Scientist: What surface of the target does the binder cover?

Colleague: A largely hydrophobic strand and the helices flanking it, on a putative transposase from Escherichia coli. The minibinder pairs a strand with the target's and lays its first helix alongside. Every structure and outcome here is computed, and none is measured.

Scientist: The target sequence is MSEKVNKTSLIHDAAFRKTLKDPAAARDFLEQVLTPYQKSRCNLDTIELEPTTFVAESLRQSACDVLLSMKTNDGKDGYIYTLIEHQSSPDKFIPLRMMRYILAVMEQHIEEHKCAPVVIPVLFIMVQSGHIRIR

The starting binder is MDEEERRRLARELKEFIRSAARYARLFVARRKDRENGEEFGFNVVILDADGEILLRSFMGFRDGKLQIIEVDPRSEEGEELKEKLERFVEDL

Predicted complex (target, then binder):
């Protein structure tokens, strides 16, 4: 019972991450997540998965689980930065790490394209209680 | 759960807001030219273990400060969390 609950939790975590790495699934999920203003500016049909390892290679291990690119509705470049944290692993420096990664994405994009991108950060906090009723 | 777990979650979110506000002052001072700052902020989403949304929120910049702009509960647990978060904002 307890082993099964733990394995189910890990499997669901992995499945959620996999969902965000599939552009079509990520689009559908993120339509439930973004603000109406963000959705009015972003073309979620243009979502593509981006590599996340460049920050880890140039700095310490980054706190980014999935990086997505997309276009705004007026044709500018943008990113959706996602981080998945579990409730049982609090880190008071999460906002600082997110801001560092956002700046790194912006700096890399400016270096390559000579324009500033839009970056939309999303923090997912997964509840880890062992007895979640599903209804 | 669950009332104690809701209290833990509310405490963690309050710590995130408090911590983000501390660091965001440095970030905002360098980055914002716009009047209300609503274009940058943090979407913070609480999920159950199955990935279903319990509460969706957006914490953005208003008057040069990071504030809770939207709170959209998607469950009874989300409604109770929203109430705790709103009390926290009033105490800032």
């Amino acid at each position: 019972m307890s082993e099964k609950v733990n394995k189910t939790s890990l499997i669901h975590d992995a499945a959620f991450r996999k969902t965000l790495k599939d552009p079509a699934a990520a689009r559908d999920f993120l339509e439930q997540v973004l603000t109406p203003y963000q959705k009015s500016r972003c073309n979620l049909d243009t979502i593509e998965l981006e590599p996340t390892t460049f920050v880890a290679e140039s700095l310490r291990q980054s706190a980014c689980d999935v990086l997505l690119s997309m276009k705004t509705n007026d044709g500018k470049d943008g990113y959706i930065y996602t981080l998945i944290e579990h409730q049982s692993s609090p880190d008071k420096f999460i906002p600082l790490r997110m801001m560092r990664y956002i700046l790194a994405v912006m700096e890399q994009h400016i270096e390559e394209h000579k324009c500033a991108p839009v970056v939309i950060p999303v923090l997912f906090i997964m509840v880890q209680s062992g007895h979640i009723r599903i209804r | 759960m669950d009332e104690e777990e809701r209290r833990r979650l509310a405490r963690e979110l309050k710590e995130f807001i408090r911590s983000a506000a501390r660091y965001a002052r440095l970030f905002v001072a360098r980055r914002k030219d716009r009047e209300n700052g609503e274009e940058f902020g943090f979407n913070v989403v609480i999920l159950d273990a199955d990935g279903e949304i319990l509460l969706r929120s957006f914490m953005g910049f208003r008057d040069g400060k990071l504030q809770i702009i939207e709170v959209d509960p998607r469950s009874e647990e989300g409604e109770e969390l929203k109430e705790k978060l709103e009390r926290f904002v009033e105490d800032l």

Each step makes a swap in the best binder so far, the reference. Is Ala24Met beneficial, detrimental or neutral?

Colleague: About neutral in the prediction, so the reference stays. On the binder's first helix, alanine only grazes target Met99, and the longer methionine does no more.

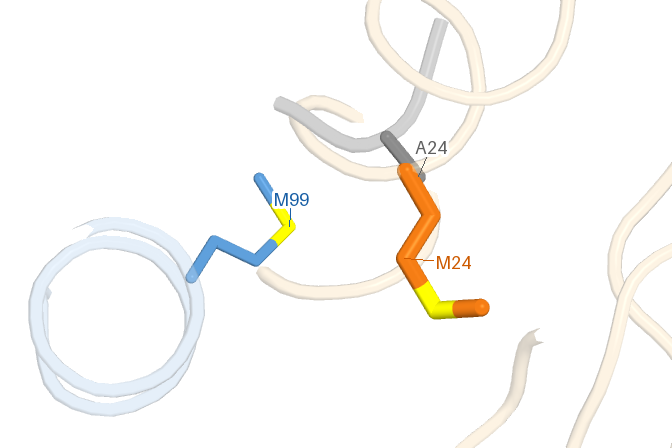
Ala24Met beside target Met99, with the old side chain gray, the new one orange and target residues blue. Each close-up shows one of several predicted models, with close polar atoms joined by dashes; the discussion ignores those that don't recur across predictions.

Scientist: Could Lys14Glu give a tighter hold?

Colleague: Yes, a tighter predicted hold, and this becomes the reference. Neither residue at this first-helix position touches the target steadily. Elsewhere, binder Glu38 gains a hydrogen bond and packing with target Tyr37 and a salt bridge to target Arg41, while binder Phe27 leaves target Leu103. The charge reversal presumably acts indirectly.

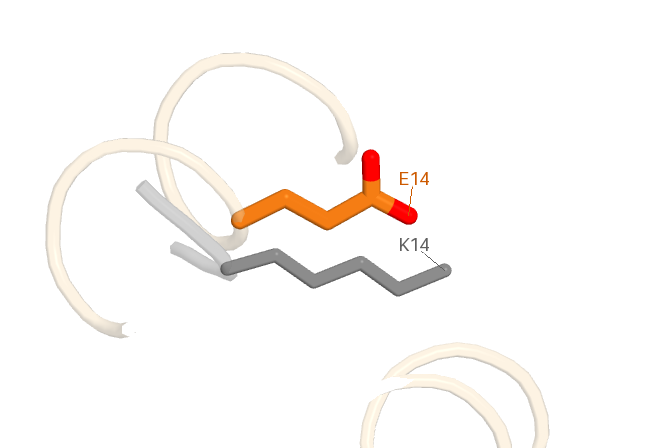
Lys14Glu, with no target residue close enough to draw.

Scientist: What does Phe16Val, in the same helix, do to binding?

Colleague: Predicted binding becomes much weaker. The ring packs against target Ile94, Pro95 and Leu123, while valine keeps only Leu123. It is probably too short to span the gap between the target's helix and strand.

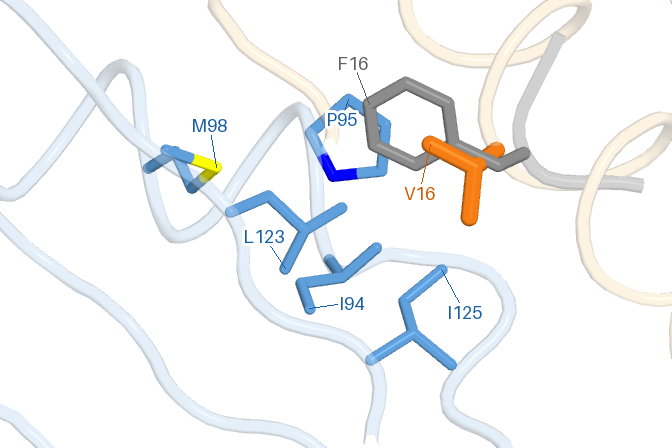
Phe16Val with target Ile94, Pro95, Met98, Leu123 and Ile125.

Scientist: Does Glu70Leu strengthen or weaken the complex?

Colleague: It weakens the modelled complex. Glutamate on the binder's third strand rests against target Thr35, and leucine loses that contact. A polar side chain may suit this edge better.

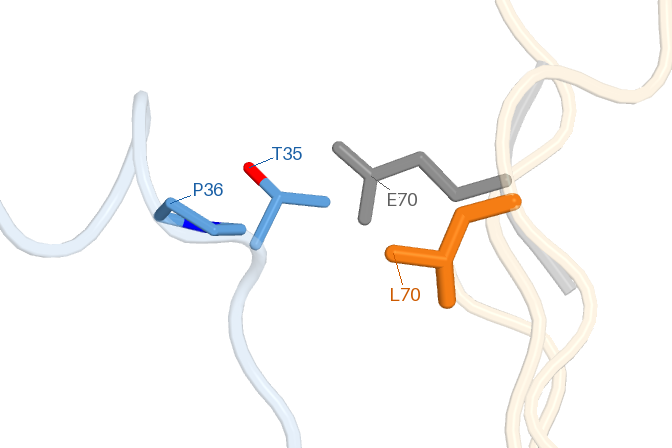
Glu70Leu near target Thr35 and Pro36.

Scientist: How would you characterise Arg56Asp?

Colleague: Very unfavourable for predicted binding. From the binder's second strand, arginine packs on target Val33 and hydrogen-bonds to its backbone. Aspartate keeps the packing, but is short and cannot donate that bond to a carbonyl. Binder Glu38 also loses its salt bridge, so the damage seems to spread.

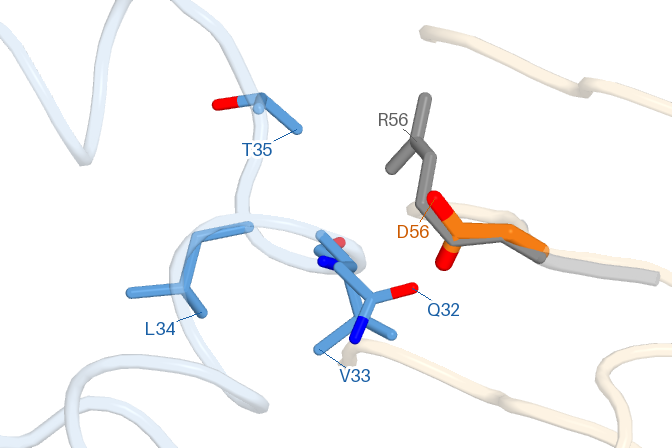
Arg56Asp with target Gln32, Val33, Leu34 and Thr35.

Scientist: Does Asn43Leu show enhanced affinity over the reference?

Colleague: No, predicted affinity is diminished. This first-strand asparagine pairs its backbone with target Pro121 and Leu123, and also hydrogen-bonds to target Gln38 and the Pro121 backbone. Leucine keeps the pairing and adds packing on target Val33 and Leu34, which apparently cannot make up for the lost side-chain bonds.

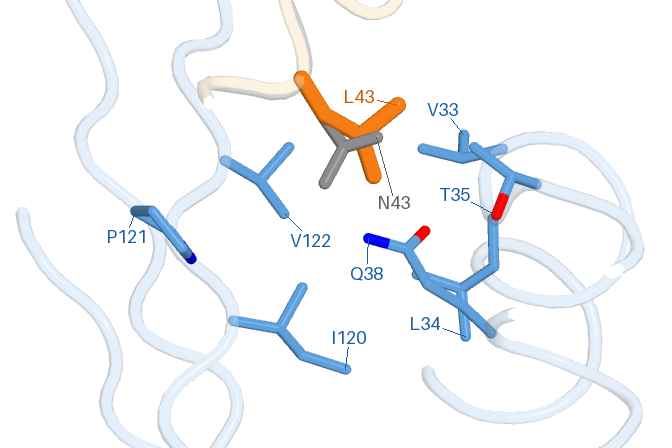
Asn43Leu among target Val33, Leu34, Gln38, Pro121 and Val122.

Scientist: Which label fits Glu38Leu?

Colleague: Detrimental, as modelled. The loop glutamate engages target Tyr37 and Arg41, whereas leucine makes no lasting contact. The binder shifts, and its Phe16 leaves target Ile94 and Pro95. Those polar contacts may help hold it in position.

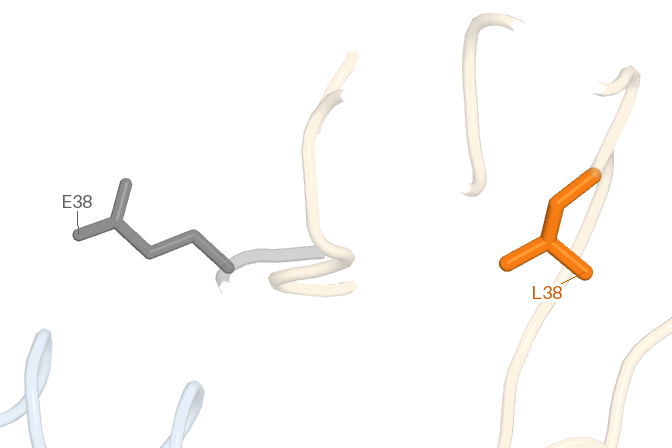
Glu38Leu, with the old binder laid onto the new pose and no target residue close enough to draw.

Scientist: Could Ala49Ser tighten the hold?

Colleague: No, the predicted hold is looser. Just past the binder's first strand, alanine makes a backbone hydrogen bond with target Val127. Serine rests against target Ser129 instead, perhaps loosening the end of the strand pairing. Binder Glu38 also loses its hydrogen bond to target Tyr37.

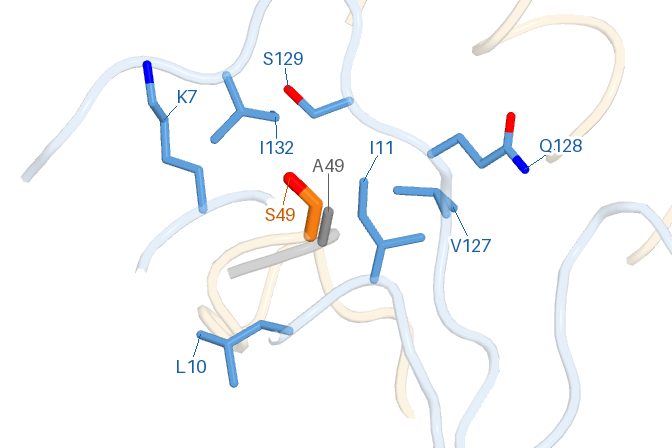
Ala49Ser near target Val127, Gln128 and Ser129.

Scientist: What consequence does Phe16Tyr have?

Colleague: Binding is predicted to become much weaker. Tyrosine trades target Ile94, Pro95 and Leu123 for Ile125, and the binder moves. The added hydroxyl may be hard to accommodate in this hydrophobic site. Taken with valine, it suggests that both size and polarity matter.

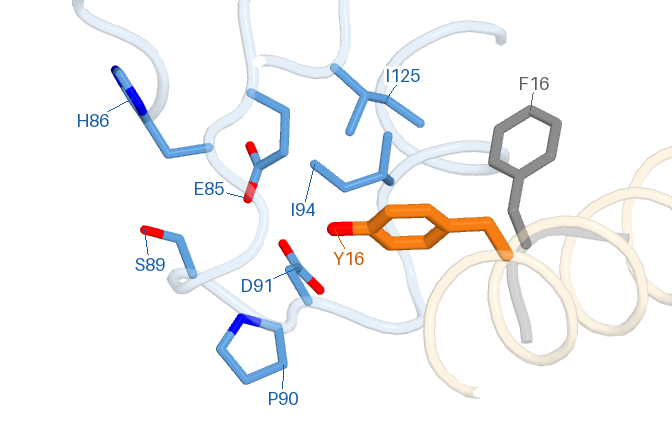
Phe16Tyr with target residues including His86, Ile94 and Ile125.

Scientist: Does Ile46Val strengthen the complex or weaken it?

Colleague: It strengthens the predicted complex and is carried forward with Lys14Glu as the reference. Isoleucine on the binder's first strand packs on target Ile125, while valine only brushes Ile125 and Val127. Valine remains branched and well suited to a strand, and might fit more easily, but the contacts don't explain the gain.

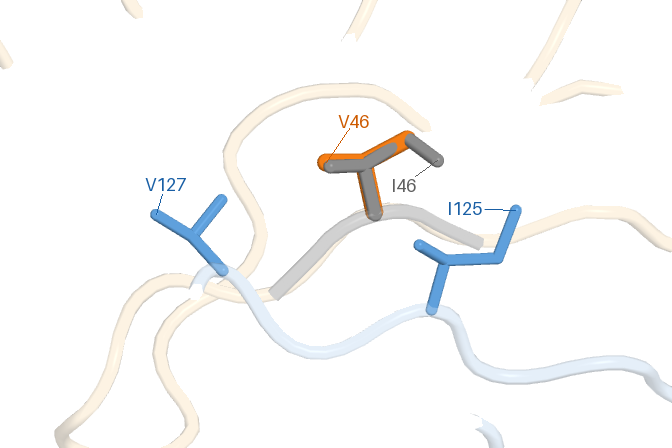
Ile46Val beside target Ile125 and Val127.

Scientist: How would you describe the effect of Leu47Glu, next door?

Colleague: Highly unfavourable: the prediction no longer places the binder reliably. Leucine nestles against the target's Phe16, Phe124 and Met126, while its backbone pairs with target Ile125 and Val127. Burying a charge among those nonpolar side chains is probably too costly.

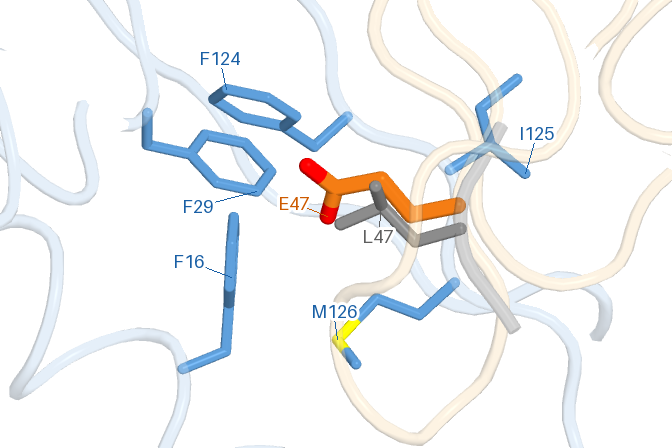
Leu47Glu laid onto the earlier pose, with target Phe16, Phe29, Phe124, Ile125 and Met126.

Scientist: Is affinity enhanced with Asn36Thr?

Colleague: No, it is predicted to fall. This binder loop asparagine has no steady contact, and threonine just skims target Tyr37. Asparagine can adopt backbone shapes that most residues disfavour, so the loop may depend on it.

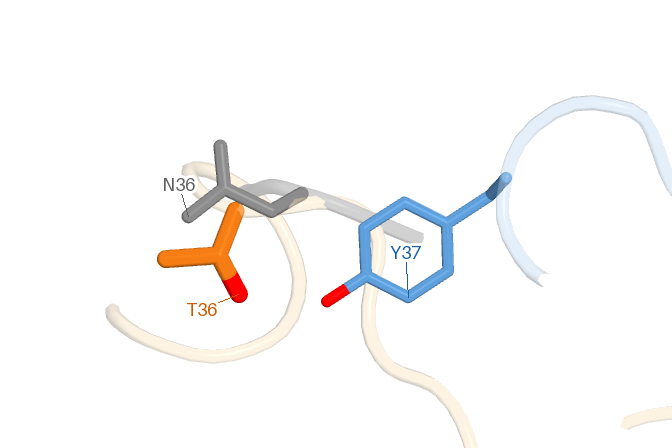
Asn36Thr near target Tyr37.

Scientist: Is Asp72Glu beneficial, detrimental or neutral?

Colleague: Strongly detrimental in the model. Neither acid on the binder's third strand keeps contact with the target, and packing is even gained elsewhere, such as binder Tyr23 on target Phe93. The interface offers no explanation, though the extra length might disturb the binder's own structure.

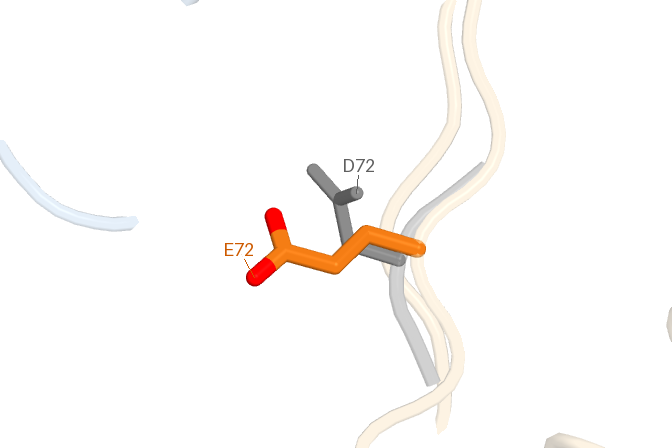
Asp72Glu, with no target residue near enough to draw.

Scientist: Could Asn43Phe make the binder hold more tightly?

Colleague: No, the predicted hold is far looser, with no dependable placement of the binder. Like leucine, phenylalanine cannot make asparagine's side-chain bonds to target Gln38 and Pro121. Its greater bulk may also obstruct the strand pairing.

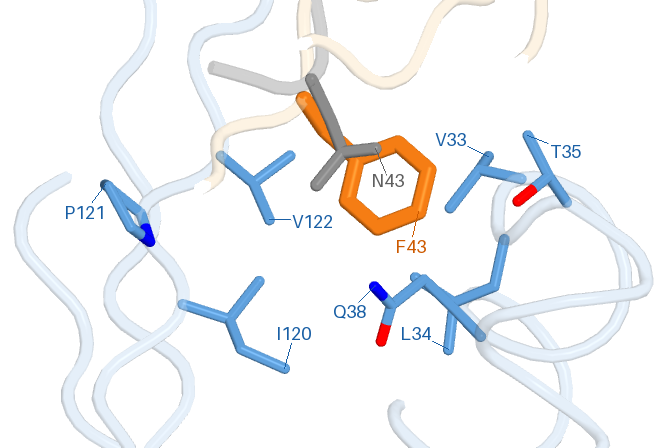
Asn43Phe among target Val33, Leu34, Gln38, Pro121 and Val122.

Scientist: What happens to binding with Ile68Lys?

Colleague: It becomes weaker in the prediction. Neither residue contacts the target steadily, but nearby binder Glu70 leaves target Thr35, and binder Leu13 leaves target Ile125. Lysine may support the binder's third strand less well than a branched hydrophobic residue.

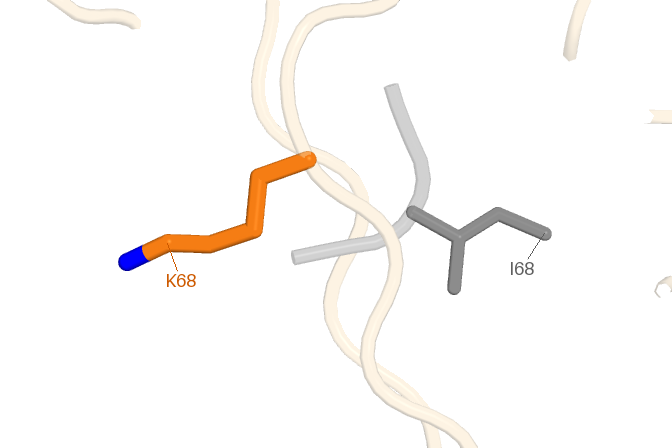
Ile68Lys, with the old binder laid onto the new pose and no target residue within drawing range.

Scientist: Is the complex stronger or weaker with Phe58Leu?

Colleague: Much weaker, as computed. Both residues pack on target Thr35 from the binder's second strand, while binder Phe40 moves from target Ile102 to Ile120. The ring may brace its neighbours, since the retained contact doesn't account for such a drop.

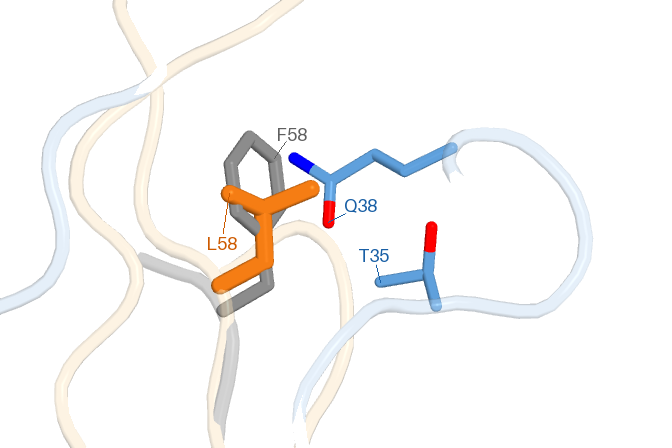
Phe58Leu with target Thr35 and Gln38.

Scientist: How would you characterise Phe42Leu?

Colleague: Very unfavourable, with predicted binding suffering badly. From the binder's first strand, the ring reaches target Pro95, Met98, Met99 and Pro121. Leucine retains only Pro121, and binder Phe40 loses target Ile102. Being hydrophobic seems insufficient without the ring's reach.

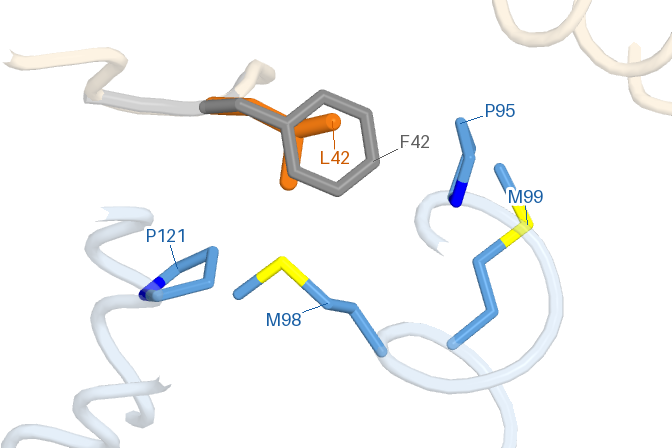
Phe42Leu with target Pro95, Met98, Met99 and Pro121.

Scientist: Does Phe16Gly improve on the reference's affinity?

Colleague: No, expected affinity is greatly diminished. Glycine gives up the packing on target Ile94, Pro95 and Leu123 and scarcely meets target Met99. The binder shifts, and its Glu5 and Leu13 lose contacts too. As with valine and tyrosine, losing phenylalanine's fit is the likely cause, and glycine may also loosen the helix.

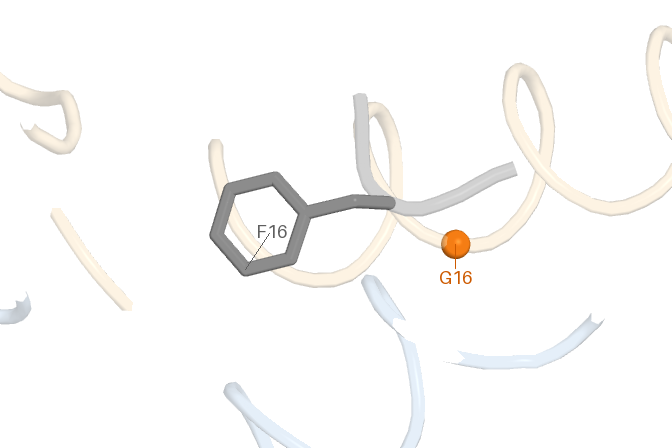
Phe16Gly, with the old binder laid onto the new pose and no target residue near enough to show.

Scientist: What label does Asn36Met get?

Colleague: Strongly detrimental, by prediction. Neither side chain makes a steady target contact, so the interface doesn't explain it. Together with threonine, it suggests that the binder's loop prefers asparagine for its own shape.

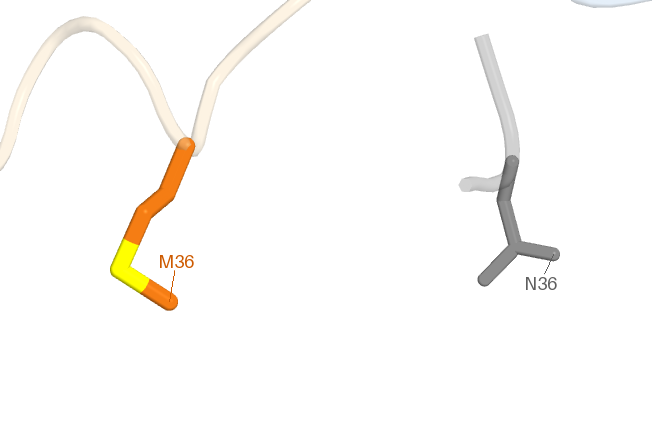
Asn36Met, with the old binder laid onto the new pose and no target residue close enough to show.

Scientist: Which design is best overall?

Colleague: The one carrying Lys14Glu and Ile46Val, predicted to bind far better than the start, with a confidently modelled interface. Its sequence is MDEEERRRLARELEEFIRSAARYARLFVARRKDRENGEEFGFNVVVLDADGEILLRSFMGFRDGKLQIIEVDPRSEEGEELKEKLERFVEDL

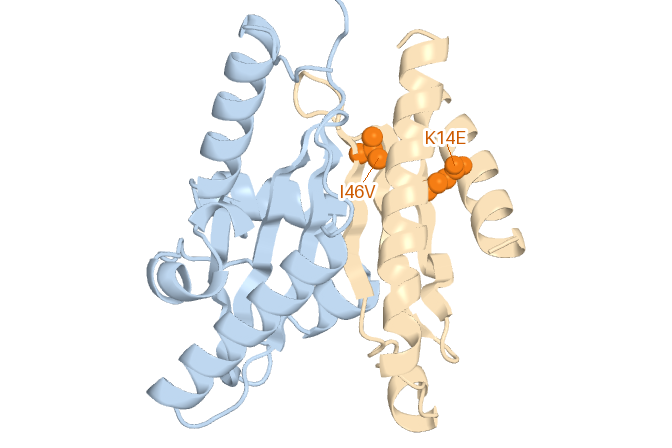
The final complex, with the target pale blue, the binder pale orange and the changed side chains as orange spheres.

Scientist: So what does this target want from a binder?

Colleague: The predictions favor a strand paired with the target's from Pro121 to Val127, with well-fitted hydrophobic side chains around it. That means phenylalanine at binder positions 16 and 42, against the target helix bearing Pro95, and leucine at 47, against target Phe124 and Met126. Binder Phe58 is preferred to leucine beside target Thr35.

They also favor specific polar partners: binder Asn43 for target Gln38 and the Pro121 backbone, Arg56 for the target's Val33 backbone, Glu38 for target Tyr37, and Glu70 beside target Thr35. Binder Glu14 and Val46 help, and Asn36, Ala49, Ile68 and Asp72 are best kept, though they make little or no contact.

What the predictions disfavor is shrinking those binder rings, adding a hydroxyl at 16, putting a charge at 47, or trading the polar partners for hydrophobic side chains.